# Reading an Antibody Interface on a DUF4649 Protein

Our target is a DUF4649 domain-containing protein from Lentilactobacillus. The site is a loop rich in acidic residues, with helical surface beside it.

Here is the target sequence: MLEITYKNGSSLSKISYNSVEDFIANQRLETPDLEDYYEITSVTIDGKELQLSDSTILGLYKQLTA

And here is our starting binder, an antibody Fv: VH: EVQLLESGGGVVQPGGSLRLSCAASGFTVSSNSMNWVRQAPGRGLEWVSAIYPGDGNTYYADSVKGRFTISRDNSKNTLYLQMNSLRAEDTAVYYCAKGKEISVGSHKVYPLDYWGQGTLVTVSS VL: DIVMTQSPLSLPVTPGEPASISCRSSQSLEFGGLPSNLDWYLQKPGQSPQLLIYLVSKRASGVPDRFSGSGSGTDFTLKISRVEAEDVGVYYCMQVFLRIRTFGQGTRLEIK

All the structures and binding effects we discuss are computed, not measured. Numbering runs sequentially along each chain, rather than by an antibody scheme.

The target loop spans L29 to Y37, with N26, Q27, R28 and Y61 in the helices. Each candidate is built from the running best and compared with it, beginning with the starting design.

## The light-chain loops

We begin with light-chain F97L and R101W, both in CDR-L3. The predicted outcome is a loss of affinity. The phenylalanine rests against target R28 and Y61, and the arginine forms a salt bridge with target E30. With both replaced, the binder cannot be placed reliably. Losing the ring or the charge could be responsible.

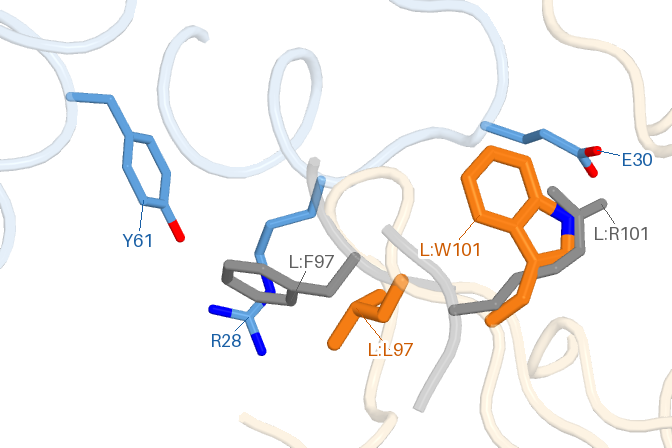
Light-chain F97L and R101W near target R28, E30 and Y61, with old side chains gray, new ones orange and target residues blue. These views use one predicted model apiece and draw its polar contacts as dashes; the description keeps to bonds found in a majority of the models.

Light-chain S28A, F31G and R99T are predicted to make the antibody bind far worse. In CDR-L1, S28 only grazes target R28, while F31 covers target R28 and L29. In CDR-L3, R99 lies against target P32. Shrinking two large side chains plausibly removes useful surface, though we have no dependable structure to check.

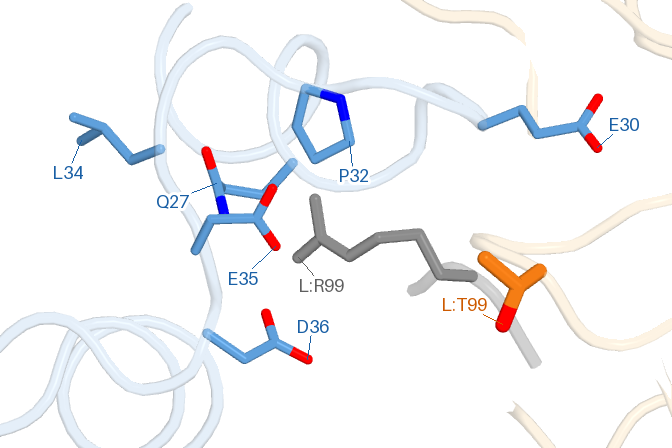
Light-chain R99T with target Q27, E30, P32, L34, E35 and D36.

## The two CDR3 loops

Evaluating heavy-chain S106R and H107D suggests better predicted binding. In CDR-H3, the serine has no consistent partner and the histidine touches target L29. Now both new residues meet that leucine, and the aspartate hydrogen-bonds to the backbone of target E30 and T31, and to the T31 side chain.

Why would an acid suit an acidic loop? Probably because backbone amides and a hydroxyl offer it hydrogen-bond donors. Light-chain R99 also gains bonds to the backbone of target Q27 and L29 and a salt bridge to target D36, while its neighbours lose some helix contact. We carry both changes forward without crediting either alone.

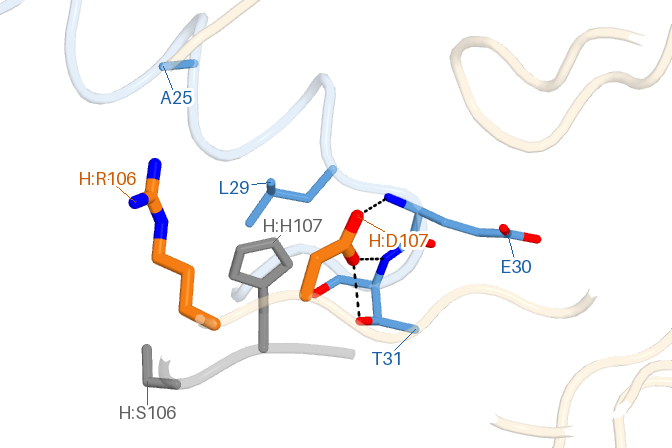
Heavy-chain S106R and H107D beside target A25, L29, E30 and T31.

The modelled consequence of light-chain L98I is greatly weakened binding. This CDR-L3 leucine sits against target Y61, and the isoleucine version yields no trustworthy complex. The two are the same size, so we infer that branching nearer the backbone fits poorly here.

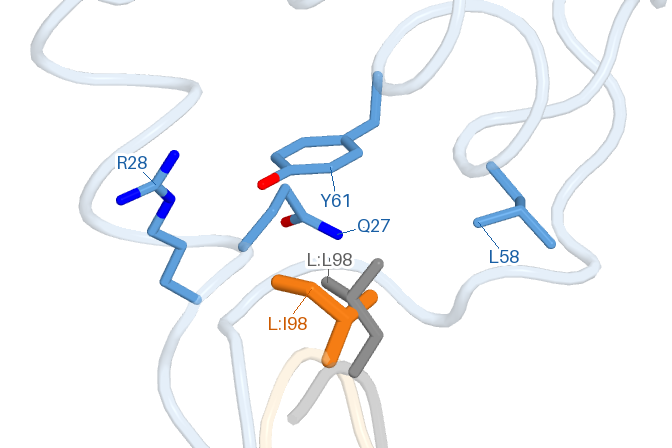
Light-chain L98I among target Q27, R28, L58 and Y61.

## The flanks: CDR-H2 and CDR-L1

What heavy-chain N57Y does, basically, is boost predicted binding. The CDR-H2 asparagine hydrogen-bonds to target E35 and Y37, whereas the tyrosine leans against Y37. Heavy-chain D55 and Y59 gain hydrogen bonds to target Y37 and D36, respectively, although heavy-chain D107 loses one to target T31. Aromatic packing and better-placed neighbours seem to outweigh the losses. This change joins the running best.

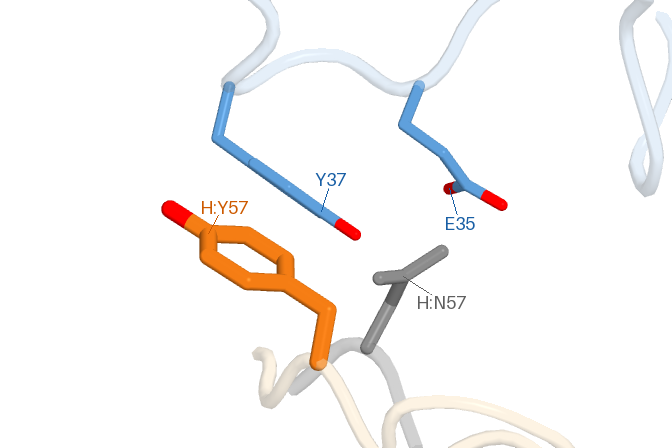
Heavy-chain N57Y next to target E35 and Y37.

For light-chain L34R, the prediction is a large loss of affinity. The CDR-L1 leucine hardly reaches target L29. The arginine makes fuller contact, and heavy-chain R106 gains a salt bridge to target D33. These added contacts do not explain the loss.

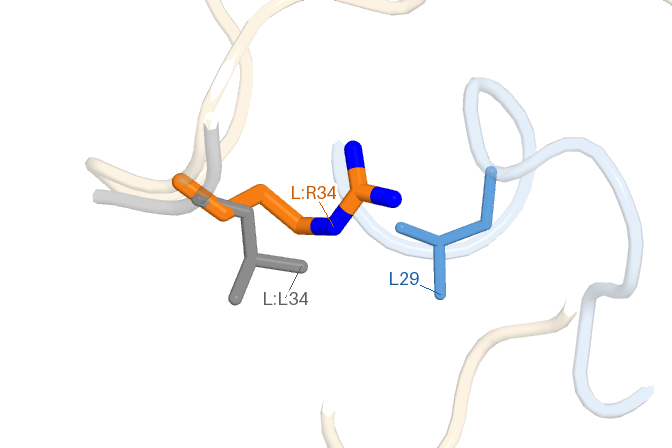
Light-chain L34R beside target L29.

Heavy-chain Y52K with light-chain N37E is expected to make the antibody bind much worse. Both original residues hydrogen-bond to target E30. The CDR-H2 lysine instead pairs with target E35, and the CDR-L1 glutamate puts a negative charge beside target E30. That target residue also loses contact with light-chain V96 and a backbone hydrogen bond from heavy-chain Y110. Repulsion and lost bonds may contribute in this setting.

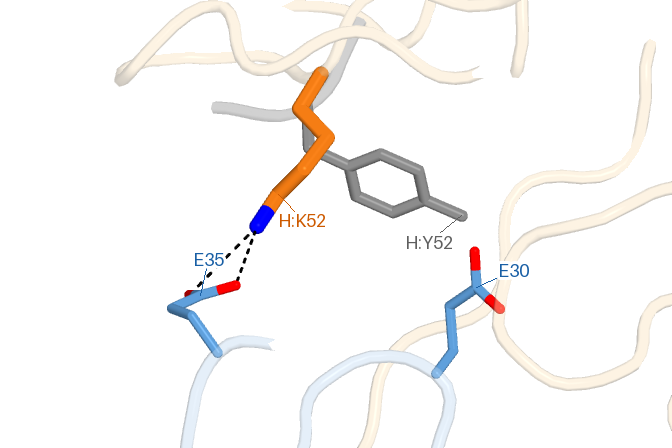
Heavy-chain Y52K with target E30 and E35.

## Along the acidic loop

Modelling heavy-chain Y57L and Y59F with light-chain R99W suggests far poorer binding. We remove the ring against target Y37, the hydroxyl bonded to target D36 and the arginine over target P32. No convincing arrangement emerges. These greasier replacements may suit a polar loop badly, but we cannot separate their effects.

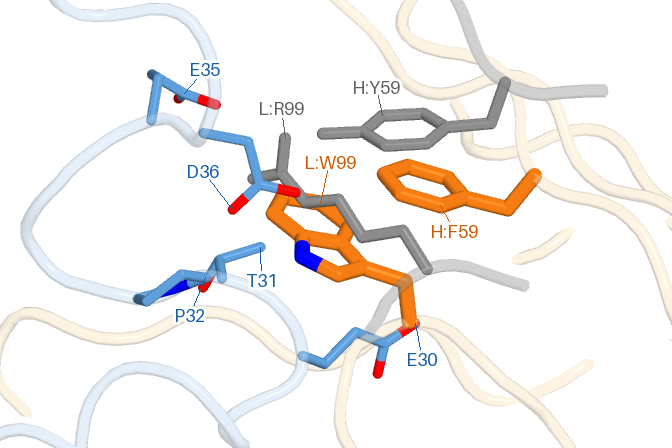
Light-chain R99W and heavy-chain Y59F near target E30, T31, P32, E35 and D36.

Heavy-chain D55A with light-chain R101A results in sharply weakened predicted binding. The CDR-H2 aspartate bonds to target Y37, despite sitting near the like charge of target E35, and the arginine pairs with target E30. Alanines can make neither interaction, and the binder's placement becomes uncertain. Any relief from repulsion appears too small to compensate.

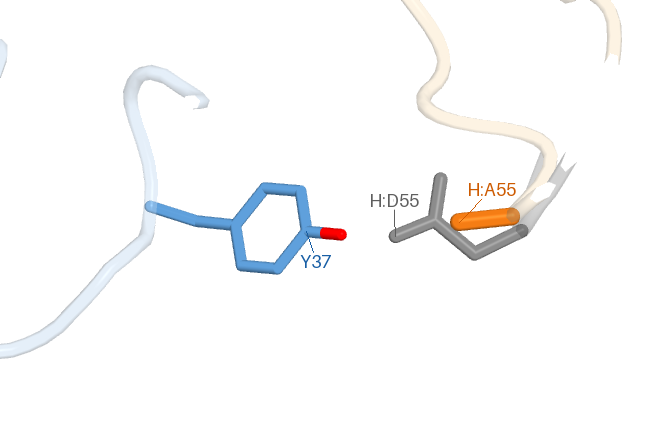
Heavy-chain D55A near target Y37, with the variant overlaid on the earlier design's pose.

What heavy-chain R106Q and D107L do is greatly reduce computed binding. Both original residues touch target L29, and the aspartate holds the backbone of target E30 and T31. We get no reliable new complex, but a leucine side chain cannot accept those hydrogen bonds, which offers one likely explanation.

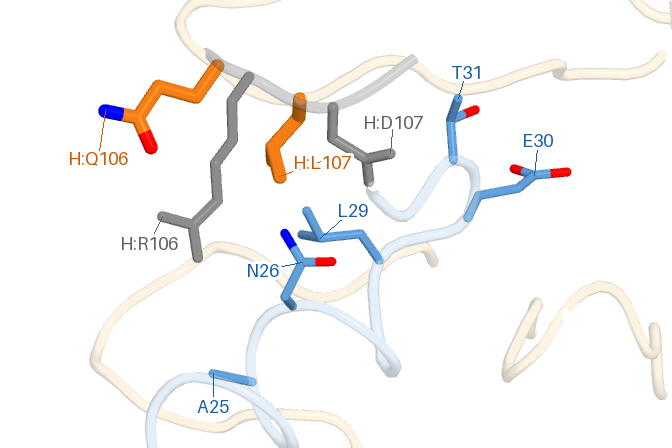
Heavy-chain R106Q and D107L, overlaid on the earlier design's pose, with target A25, N26, L29, E30 and T31.

## Around target R28, L29 and E30

Now take heavy-chain Y52K with light-chain F31R and N37E. The predicted outcome is a gain of affinity. Again the lysine pairs with target E35, and the glutamate sits close to target E30, at the cost of the original hydrogen bonds. Light-chain R31 keeps the phenylalanine's contact with target R28 but gives up target L29.

We have seen the other two changes fare badly on this same running best, so light-chain F31R makes the difference in their company. The contacts do not show why. Perhaps its positive charge offsets the new glutamate, and we cannot say whether it would help alone. All three changes go forward.

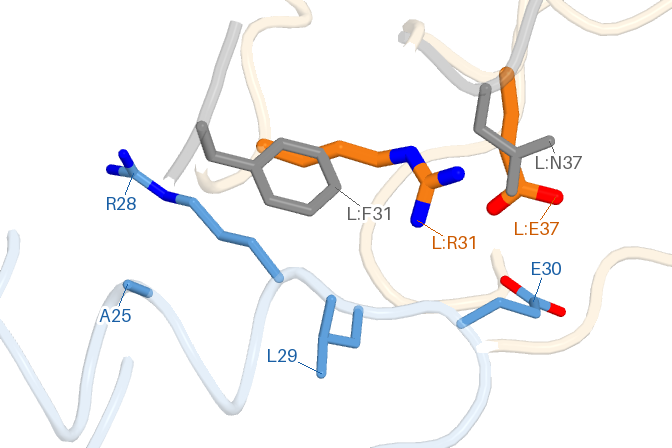
Light-chain F31R and N37E with target A25, R28, L29 and E30.

Heavy-chain N32Y with light-chain E30N and L34Y is predicted to make the antibody bind about as before. Heavy-chain position 32, in CDR-H1, has no lasting target contact either way, and light-chain position 30 still only brushes target R28. Light-chain Y34 adds contact with target L29, to no apparent net benefit. The running best stands.

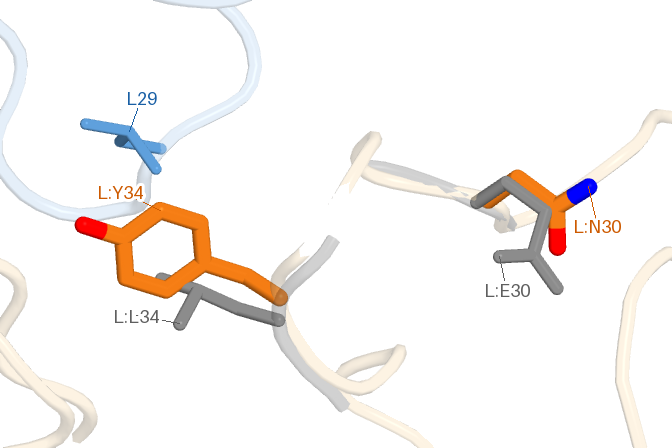
Light-chain L34Y and E30N shown with target L29.

Evaluating light-chain V96F points to much poorer predicted binding. The CDR-L3 valine scarcely meets target E30, while the phenylalanine presses against it. Light-chain R99 loses its own contact there, and heavy-chain D107 loses a hydrogen bond to target T31. The ring probably crowds this polar network.

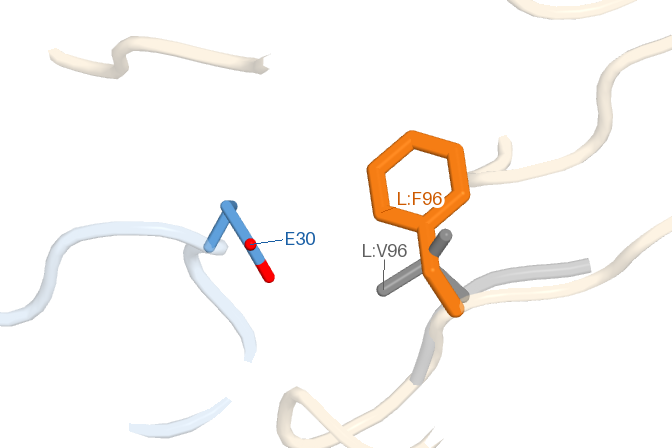
Light-chain V96F beside target E30.

The expected consequence of light-chain L34Y alone is roughly preserved binding. Tyrosine again turns a glancing touch on target L29 into fuller contact, and we keep the leucine. Since a large ring is tolerated, arginine's earlier penalty may reflect charge more than size, although the surrounding design has changed.

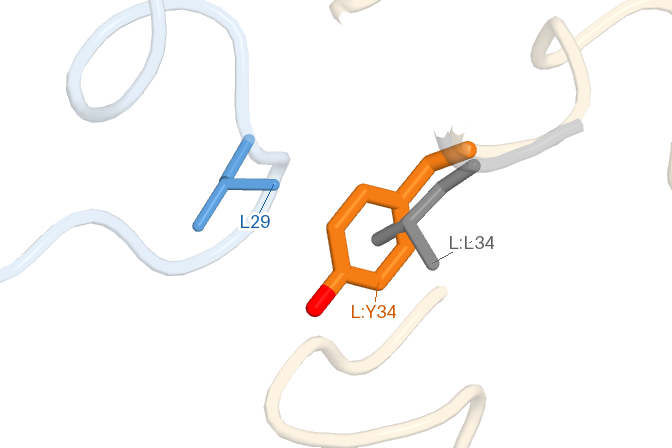
Light-chain L34Y next to target L29.

## Across both chains

What heavy-chain R106Q and D107L do together with light-chain R99Y is reduce predicted binding severely. Heavy-chain R106 now only skims the target, but heavy-chain D107 and light-chain R99 both grip its backbone, and the latter pairs with target D36. The candidate has no credible docked structure, plausibly because both polar anchors are gone.

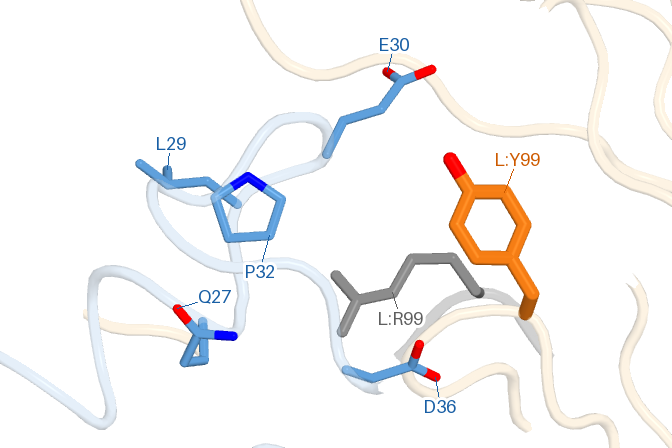
Light-chain R99Y among target Q27, L29, E30, P32 and D36.

For heavy-chain D55Y with light-chain L98V, the computed outcome is a large loss of affinity. The tyrosine touches target Y37 without the aspartate's hydrogen bond, and the valine meets target R28 and L29 instead of Y61. The binder shifts: heavy-chain K52 switches from target E35 to E30, and heavy-chain D107 loses its bond to the target E30 backbone. Either change could drive that movement.

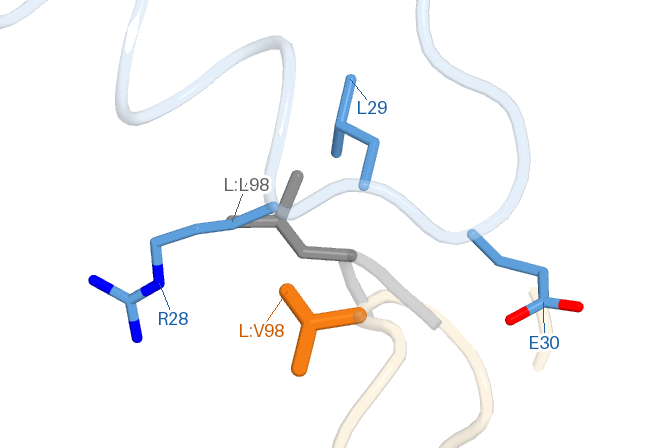
Light-chain L98V with target R28, L29 and E30, the old binder overlaid on the new pose.

## The whole interface

The overall best carries heavy-chain Y52K, N57Y, S106R and H107D, with light-chain F31R and N37E. It is predicted to bind far better than the start, and its interface is modelled with confidence.

Here is its sequence: VH: EVQLLESGGGVVQPGGSLRLSCAASGFTVSSNSMNWVRQAPGRGLEWVSAIKPGDGYTYYADSVKGRFTISRDNSKNTLYLQMNSLRAEDTAVYYCAKGKEISVGRDKVYPLDYWGQGTLVTVSS VL: DIVMTQSPLSLPVTPGEPASISCRSSQSLERGGLPSELDWYLQKPGQSPQLLIYLVSKRASGVPDRFSGSGSGTDFTLKISRVEAEDVGVYYCMQVFLRIRTFGQGTRLEIK

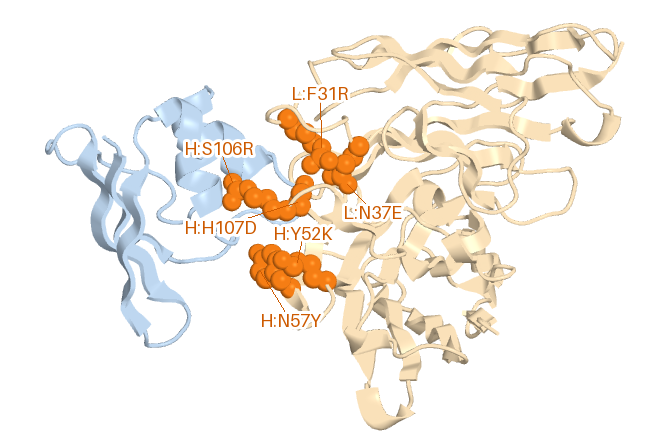
The final complex, with the target pale blue, the binder pale orange and side chains that differ from the start as orange spheres.

So what does this target want? At the centre, the predictions favor polar side chains that engage both the loop's backbone and its acids. Heavy-chain D107 bonds to target E30 and T31, light-chain R99 reaches the backbone and target D36, and light-chain R101 pairs with target E30.

On one flank, they favor an aromatic at heavy-chain 57 against target Y37, supported by hydrogen bonds from heavy-chain D55 and Y59. On the other, they favor keeping light-chain F97 against target R28 and light-chain L98 against target Y61. Heavy-chain K52 and light-chain E37 are favored only as a set with light-chain R31.

They argue against a bulky ring at light-chain 96, branching near the backbone at light-chain 98, arginine at light-chain 34, and combinations that replace the polar anchors with hydrophobic residues. Extra contact with target L29 is not enough, by itself, to improve predicted binding.